The starting design is a nanobody (VHH) that sits against a helical surface of its target, ribose 5-phosphate isomerase from Clostridium.

Target sequence: MYNSNKYENIISAICKVKGITKEELYKILKDKDCKYLMFLLLNKNKCLNIDFINRDFSINSKRIVNNNIRKAQEKLLINKEFREIYFGLQDELDKRCDI

Starting nanobody: EVQLVESGGGLVQPGGSLRLSCTTSTSDYYPLLMGWYRQAPGKQRELVASILFLDNTKYADSMKGRFTISRDNARNTVFLEMNNLTTEDTAVYYCNAELADRRADLYDYWGQGTQVTVSS

Here is the predicted structure of the unmutated complex.
């Protein structure tokens, strides 16, 4: 139970920052930054569940997921604006210590 | 101020093993990348291995299979396990970290180095 609630909170936080609905995020991953933020936050928070990812995004390959996580971390190293967004989201999630 | 403290170097015979460790002195930063470089006398410093904060690794081609990098995020520590050492591995080994502060600025820090000597 606890992992599913945190998963949904992370998805909602990304949607709020990007100004899109959950439906828009689920149907179209055209924005690489949204995808990267999603994988980074889910992995960091121990919520990266392949069944949820397949259900919501039709991605069932651990290799694809792992490759995106590597690329997202590489973007954190080279792009300050992306780091600012990621750290802001993670700080907000860290303040929620009751899930 | 951030300090990187290496340990685990020393003298070892060919074929031997060593485990290096490196600890950052502060938890106020986000260590996005940590790694090990080495420098032999008269040579340029070269990458040995690096590890990203979600555990993706990279190895120099010549170390693949012999060396293993890992990290313990709770202790802010990175490790290098070195096996099947040869005299070619003799060098000063330096810990390196790319740390982000709370303003998302990225800083590059180096340890003082630890000597590894492989000699019969």
């Amino acid at each position: 139970m606890y992992n599913s609630n945190k998963y949904e909170n992370i998805i909602s936080a990304i949607c709020k920052v990007k100004g899109i609905t959950k439906e828009e995020l689920y149907k179209i991953l055209k924005d690489k930054d949204c995808k990267y933020l999603m994988f980074l936050l889910l992995n960091k928070n121990k919520c990266l569940n392949i069944d949820f990812i397949n259900r919501d995004f039709s991605i069932n390959s651990k290799r694809i997921v792992n490759n995106n996580i590597r690329k997202a971390q590489e973007k954190l190293l080279i792009n300050k604006e992306f780091r600012e967004i990621y750290f802001g989201l993670q700080d907000e999630l860290d303040k929620r210590c009751d899930i | 101020e951030v300090q990187l403290v290496e340990s685990g170097g020393g003298l070892v015979q060919p074929g031997g093993s060593l485990r290096l460790s490196c600890t950052t002195s502060t938890s106020d930063y986000y260590p996005l990348l940590m790694g090990w470089y080495r420098q032999a006398p008269g040579k340029q410093r070269e990458l040995v291995a690096s590890i990203l904060f979600l555990d993706n690794t990279k190895y120099a081609d010549s170390m693949k299979g012999r060396f293993t990098i890992s990290r313990d995020n709770a202790r802010n520590t990175v490790f290098l396990e070195m096996n099947n050492l040869t005299t070619e591995d003799t060098a000063v080994y330096y810990c390196n970290a790319e740390l982000a502060d709370r303003r998302a600025d990225l800083y590059d820090y180096w340890g003082q180095g630890t000597q590894v000597t492989v000699s019969s």

Numbering runs sequentially along each chain, without an antibody scheme. All structures and binding effects described here come from computation rather than experiment.

In CDR1, Y30 lies against target F87, L32 against target L76 and L77, and L33 against L77. In CDR2, L52, F53, L54 and N56 gather around target Q73. In CDR3, A100 and A104 meet target F87, L106 meets target L77, and D105 forms a salt bridge with target K80. This is the first parent sequence, the best design so far, against which mutants are compared.

## Mutant 1: A104D

With A104D, predicted association with the target is strongly disfavored relative to the parent sequence. A104 nestles against target R83, E84 and F87, its backbone hydrogen-bonded to R83. The mutant has no reliable placement, perhaps because aspartate brings extra bulk and a negative charge beside E84.

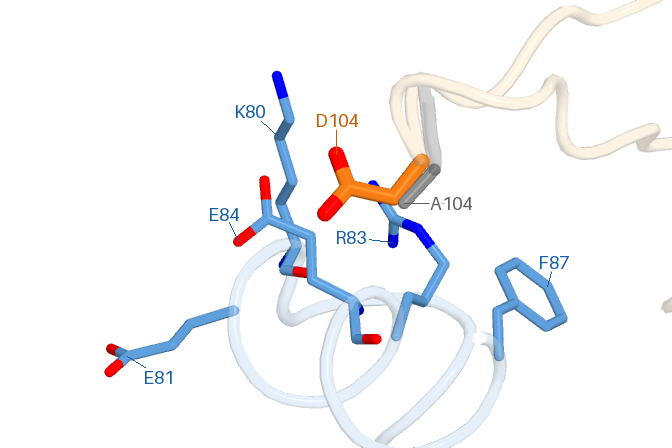
A104D overlaid on the parent pose near target R83, E84 and F87, with the old side chain gray, the new one orange and target residues blue. Each close-up shows one of several predicted models, with close polar atoms joined by dashes; only those that persist from model to model count as bonds in the text.

## Mutant 2: Y30F, L52M, R103Y

Applied to the parent sequence, Y30F, L52M and R103Y are predicted to disfavor binding heavily. In the parent, Y30 contacts target F87, L52 contacts target Q73 and L77, and R103 only grazes target K80 and E84. No dependable complex emerges, and no single replacement can be blamed.

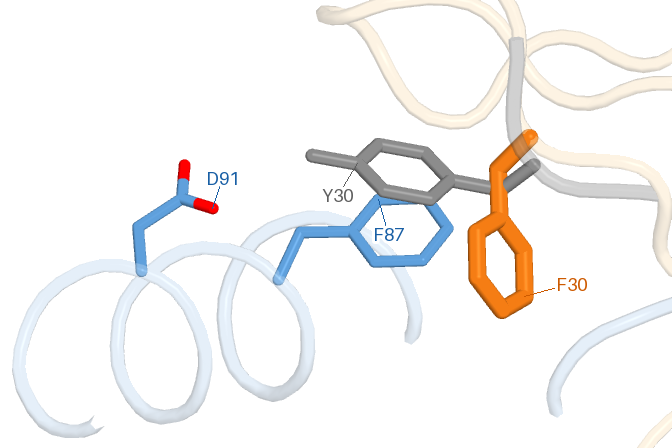
Y30F overlaid on the parent pose beside target F87 and D91.

## Mutant 3: N56G, E98D, R103S

Benchmarked against the parent sequence, the N56G, E98D, R103S mutant ranks lower for predicted binding. Glycine gives up N56's packing against target R70 and its hydrogen bond to target Q73. Binder positions 98 and 103 remain peripheral, so the missing side chain at 56 is the likeliest cause.

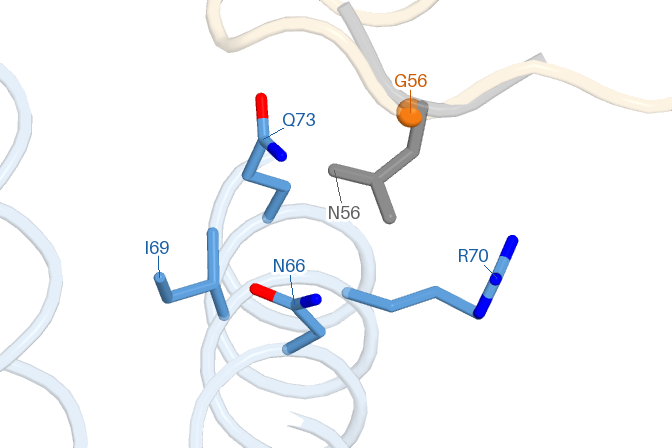
N56G with target I69, R70 and Q73.

## Mutant 4: F53V, L54T, A100W, L106W

Of the parent sequence and the F53V, L54T, A100W, L106W mutant, the better predicted binder is the parent, by far. Shorter side chains replace F53, which meets target Q73, L76 and Y86, and L54, which meets target L40, N43, K44, I69 and Q73. The tryptophans add bulk by target F87 and L77. Gaps or crowding could explain why the mutant finds no convincing fit.

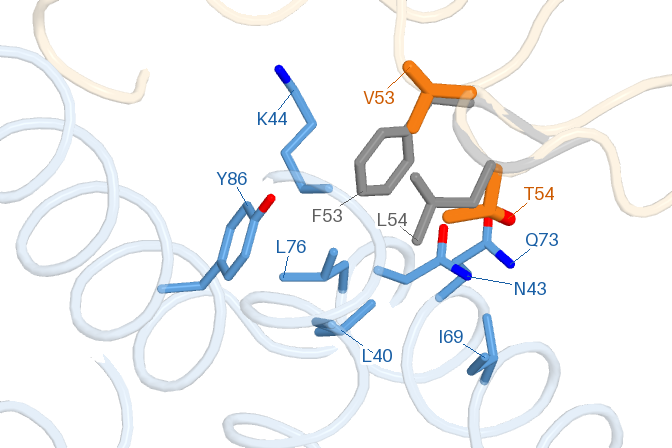
L54T and F53V overlaid on the parent pose near target L40, Q73 and Y86.

## Mutant 5: L54I

L54I is probably looser than the parent sequence, the model predicts. Isoleucine keeps target N43, I69 and Q73, including the backbone hydrogen bond, but loses L40 and K44. Binder F53 also loses its packing against target Q73, L76 and Y86. Branching closer to the backbone apparently shortens the reach and unsettles the neighbor.

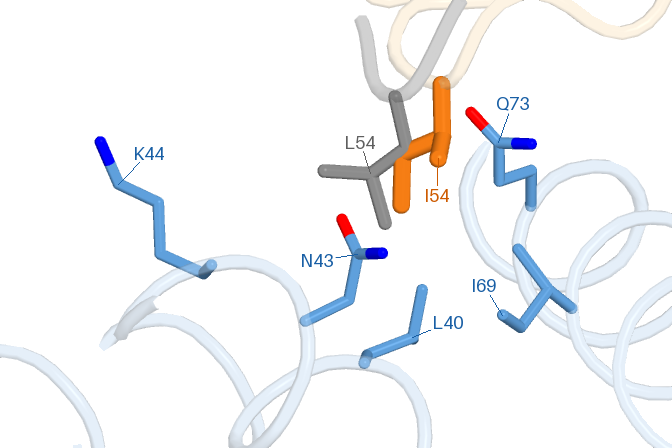
L54I among target L40, N43, K44, I69 and Q73.

## Mutant 6: L54S

For the binder carrying L54S, computed association is far less favorable than for the parent sequence. The mutant cannot be placed with confidence. Serine is presumably too small to span the space leucine fills between target L40 and I69.

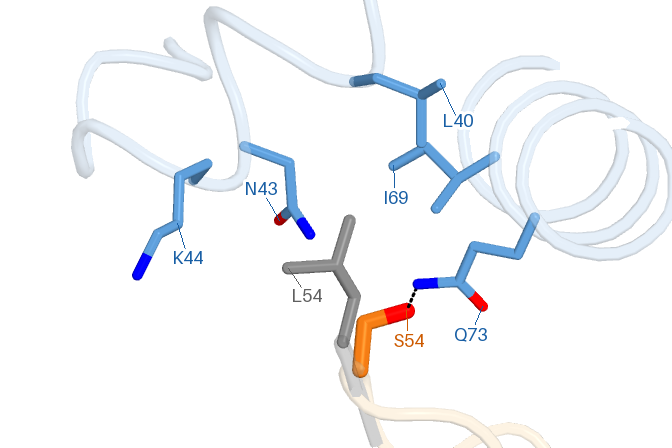
L54S with target L40, N43, K44, I69 and Q73.

## Mutant 7: L32G, D55T, E98L, D101Y

Together, L32G, D55T, E98L and D101Y are expected to weaken binding greatly. Only L32 has substantial contacts in the parent, with target L76 and L77. Removing that hydrophobic side chain is a plausible cause, though the other replacements and an uncertain pose leave the question open.

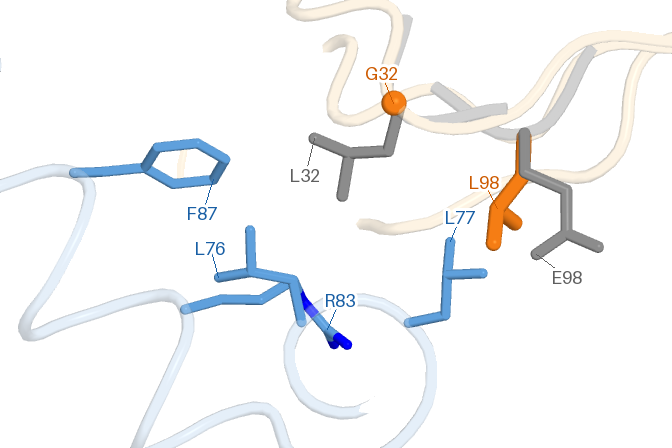
L32G and E98L overlaid on the parent pose near target L76 and L77.

## Mutant 8: L106P

The L106P mutant ranks far below the parent sequence for predicted binding. L106 rests against target L77, whereas the mutant yields no trustworthy arrangement. Proline offers less reach and restricts the backbone, which may distort CDR3.

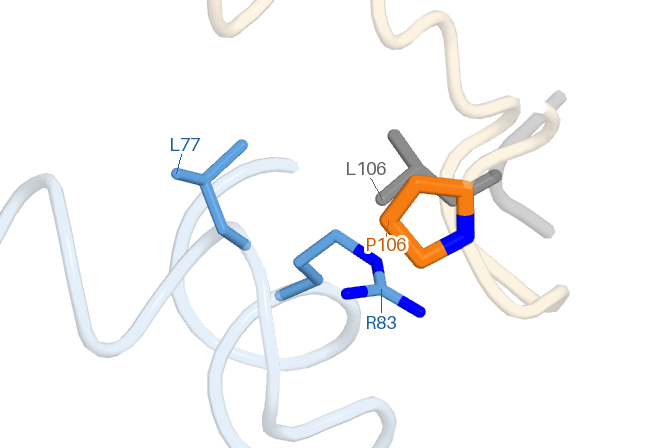
L106P near target L77 and R83.

## Mutant 9: Y30V, L52V, R103Y, D105N

Between the Y30V, L52V, R103Y, D105N mutant and the parent sequence, the prediction overwhelmingly prefers the parent. The valines shorten side chains that meet target F87, Q73 and L77, and asparagine removes the charge that pairs with target K80. Without a credible pose, these effects cannot be separated.

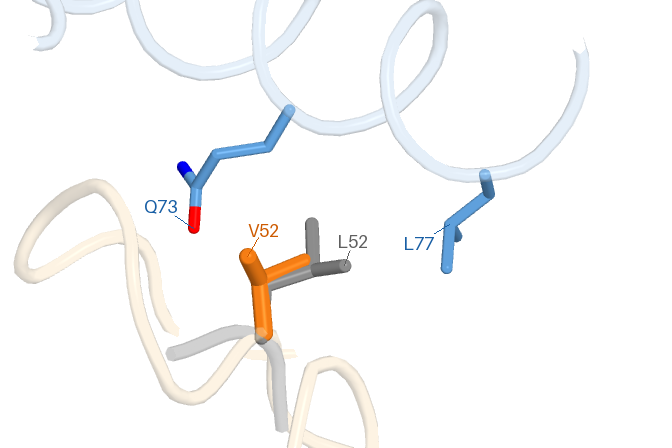
L52V overlaid on the parent pose beside target Q73 and L77.

## Mutant 10: E98K

E98K is predicted to be tighter than the parent sequence. Glutamate merely brushes target L77, while lysine settles against it. Lysine's longer hydrocarbon stem probably helps cover this leucine, although the charge reversal may matter too. This mutant becomes the parent sequence.

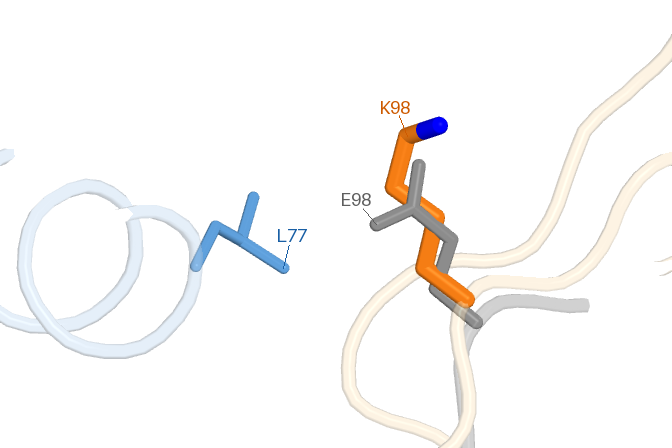
E98K beside target L77.

## Mutant 11: L32W, L33S, R103K

With L32W, L33S and R103K, modelled association is strongly disfavored relative to the parent sequence. W32 keeps target L76 and reaches R83, Y86 and F87, but leaves L77, and binder Y30 loses F87. S33 still meets target L77, and K103 stays peripheral. The large indole may be displacing useful packing.

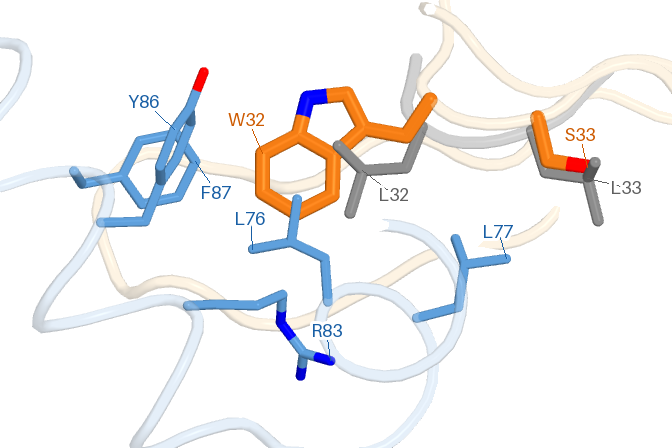
L32W and L33S with target L76, L77, Y86 and F87.

## Mutant 12: Y30W

Applied to the parent sequence, Y30W is predicted to be roughly binding-neutral. Both rings lie against target F87, and the larger one finds no new partner. The parent keeps Y30.

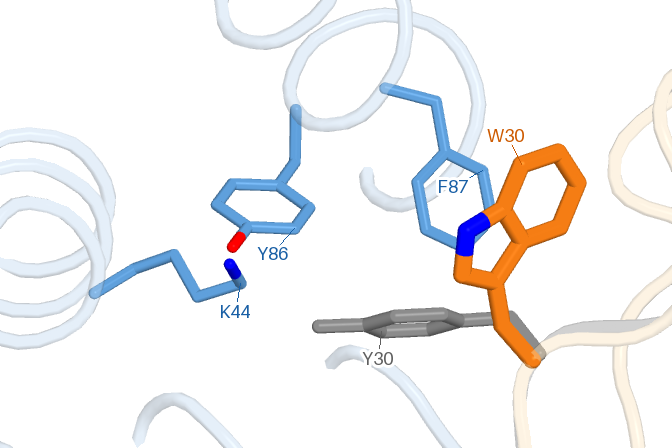
Y30W near target Y86 and F87.

## Mutant 13: Y30N, L54R, N56Y, D105E

Benchmarked against the parent sequence, the Y30N, L54R, N56Y, D105E mutant ranks much lower for computed binding. N30 and R54 make no lasting contact, binder L32 loses target L76, and binder F53 loses target Y86 and its hydrogen bond to Q73. These losses seem to outweigh the gains: Y56 hydrogen-bonds to the backbone of target N66 and reaches I69, and binder L52 picks up target E74. E105 preserves the salt bridge to target K80.

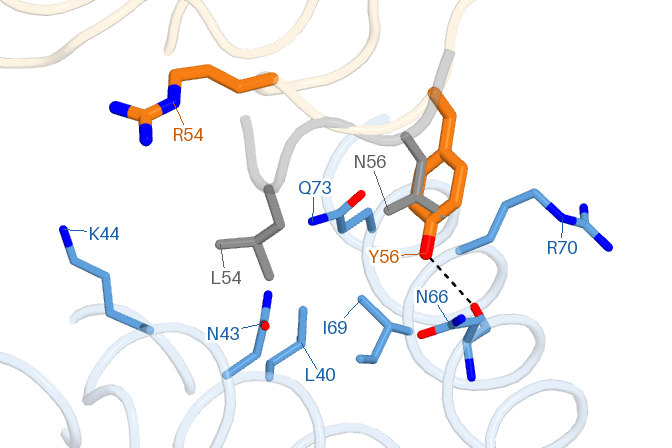
N56Y and L54R near target K44, N66, I69 and Q73.

## Mutant 14: L32P

Of the parent sequence and the L32P mutant, the parent is the far better predicted binder. The mutant has no well-defined pose. Proline probably cannot reproduce leucine's coverage of target L76 and L77, and may bend CDR1.

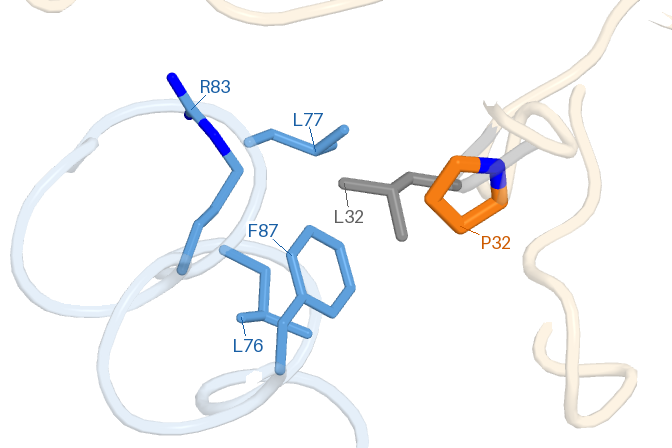
L32P overlaid on the parent pose near target L76 and L77.

## Mutant 15: Y30R, L54Q, R103Y

The Y30R, L54Q, R103Y mutant is predicted to bind more tightly than the parent sequence. R30 keeps target F87 and adds a salt bridge to target D91. Q54 gives up target K44 and I69 but retains L40, N43 and Q73, adding hydrogen bonds to N43 and the L40 backbone. Y103 stays peripheral. Elsewhere, binder L32 gains target R83, and binder T57 loses a backbone hydrogen bond to target R70.

The new polar pairings may explain the gain, but none is tested alone. All three replacements enter the parent sequence.

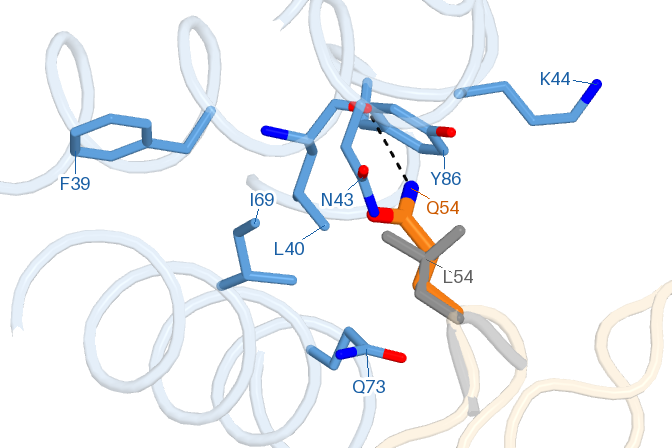
L54Q among target L40, N43, K44, I69 and Q73.

## Mutant 16: P31I, L33A, Q54L, N56T

For the binder carrying P31I, L33A, Q54L and N56T, predicted association is favored over the parent sequence. Leucine returns to 54, trading glutamine's side-chain hydrogen bonds for renewed packing against target K44 and I69, and binder F53 gains target L40. T56 preserves the contacts with target R70 and Q73, A33 still meets target L77, and position 31 remains without a stable partner. Fuller CDR2 packing may be responsible, though the credit belongs to the set. This mutant becomes the parent sequence.

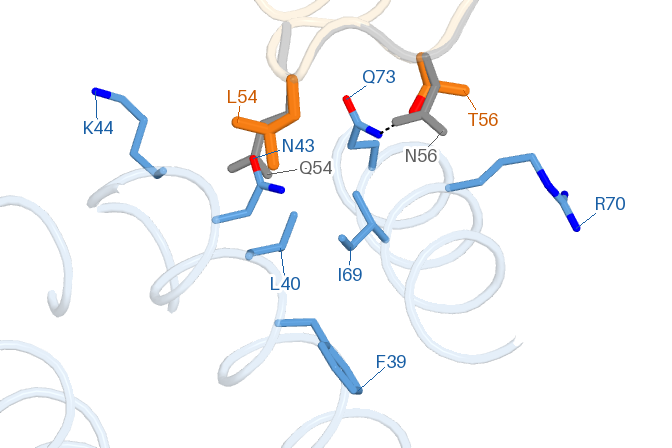
Q54L and N56T with target L40, K44, I69, R70 and Q73.

## Mutant 17: F53L

Applied to the parent sequence, F53L sharply disfavors predicted binding. Phenylalanine spans target L40, Q73, L76 and Y86. Leucine packs only against Y86, and a backbone hydrogen bond to Q73 evidently does not compensate. The broad ring seems necessary to fill this space, and F53 stays.

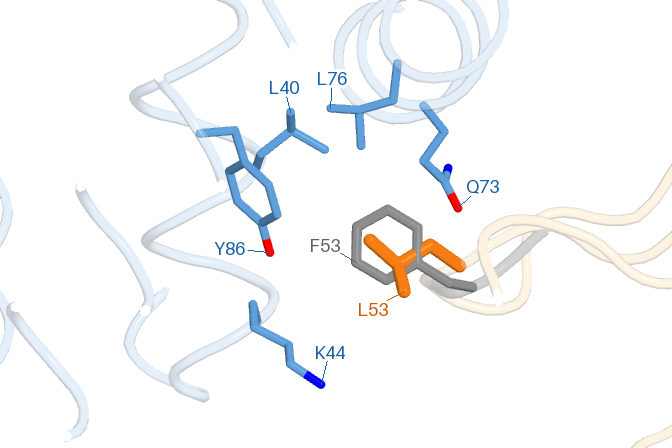
F53L among target L40, Q73, L76 and Y86.

## The resulting design

Mutant 16 is the best design overall, with a confidently modelled interface and far better predicted binding than the start. It carries Y30R, P31I, L33A, N56T, E98K and R103Y.

Final nanobody: EVQLVESGGGLVQPGGSLRLSCTTSTSDYRILAMGWYRQAPGKQRELVASILFLDTTKYADSMKGRFTISRDNARNTVFLEMNNLTTEDTAVYYCNAKLADRYADLYDYWGQGTQVTVSS

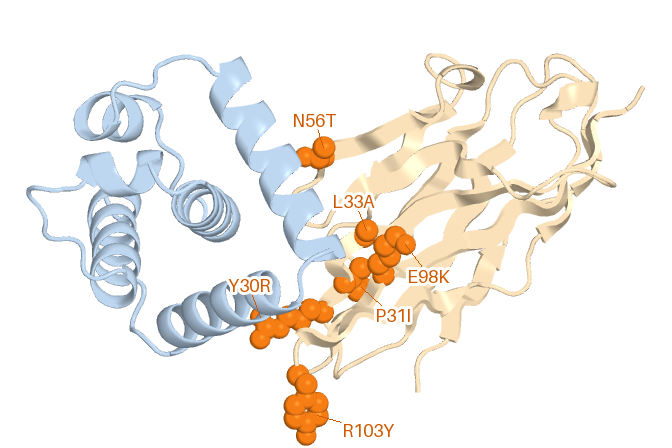
The final complex, with the target pale blue, the binder pale orange and side chains that differ from the start as orange spheres.

The predictions favor a closely fitted hydrophobic core in CDR2: phenylalanine at binder position 53 against target L76 and Y86, and leucine at 54 between target L40 and I69. Glutamine, of similar reach, appears workable at 54. Threonine or asparagine at 56 supplies a hydrogen bond to target Q73.

Around target L77, they favor leucines at binder positions 32 and 106 and lysine at 98, with alanine sufficient at 33. Beside target F87, the favored designs keep alanines at 100 and 104, and arginine at 30 both covers the ring and pairs with target D91. An acid at 105 pairs with target K80, while binder positions 31 and 103 contribute little direct contact.

The predictions argue against proline at binder positions 32 and 106, aspartate at 104, leucine at 53, and serine or isoleucine at 54. Extra bulk alone shows no predicted benefit: this surface appears to reward side chains of the right shape and reach.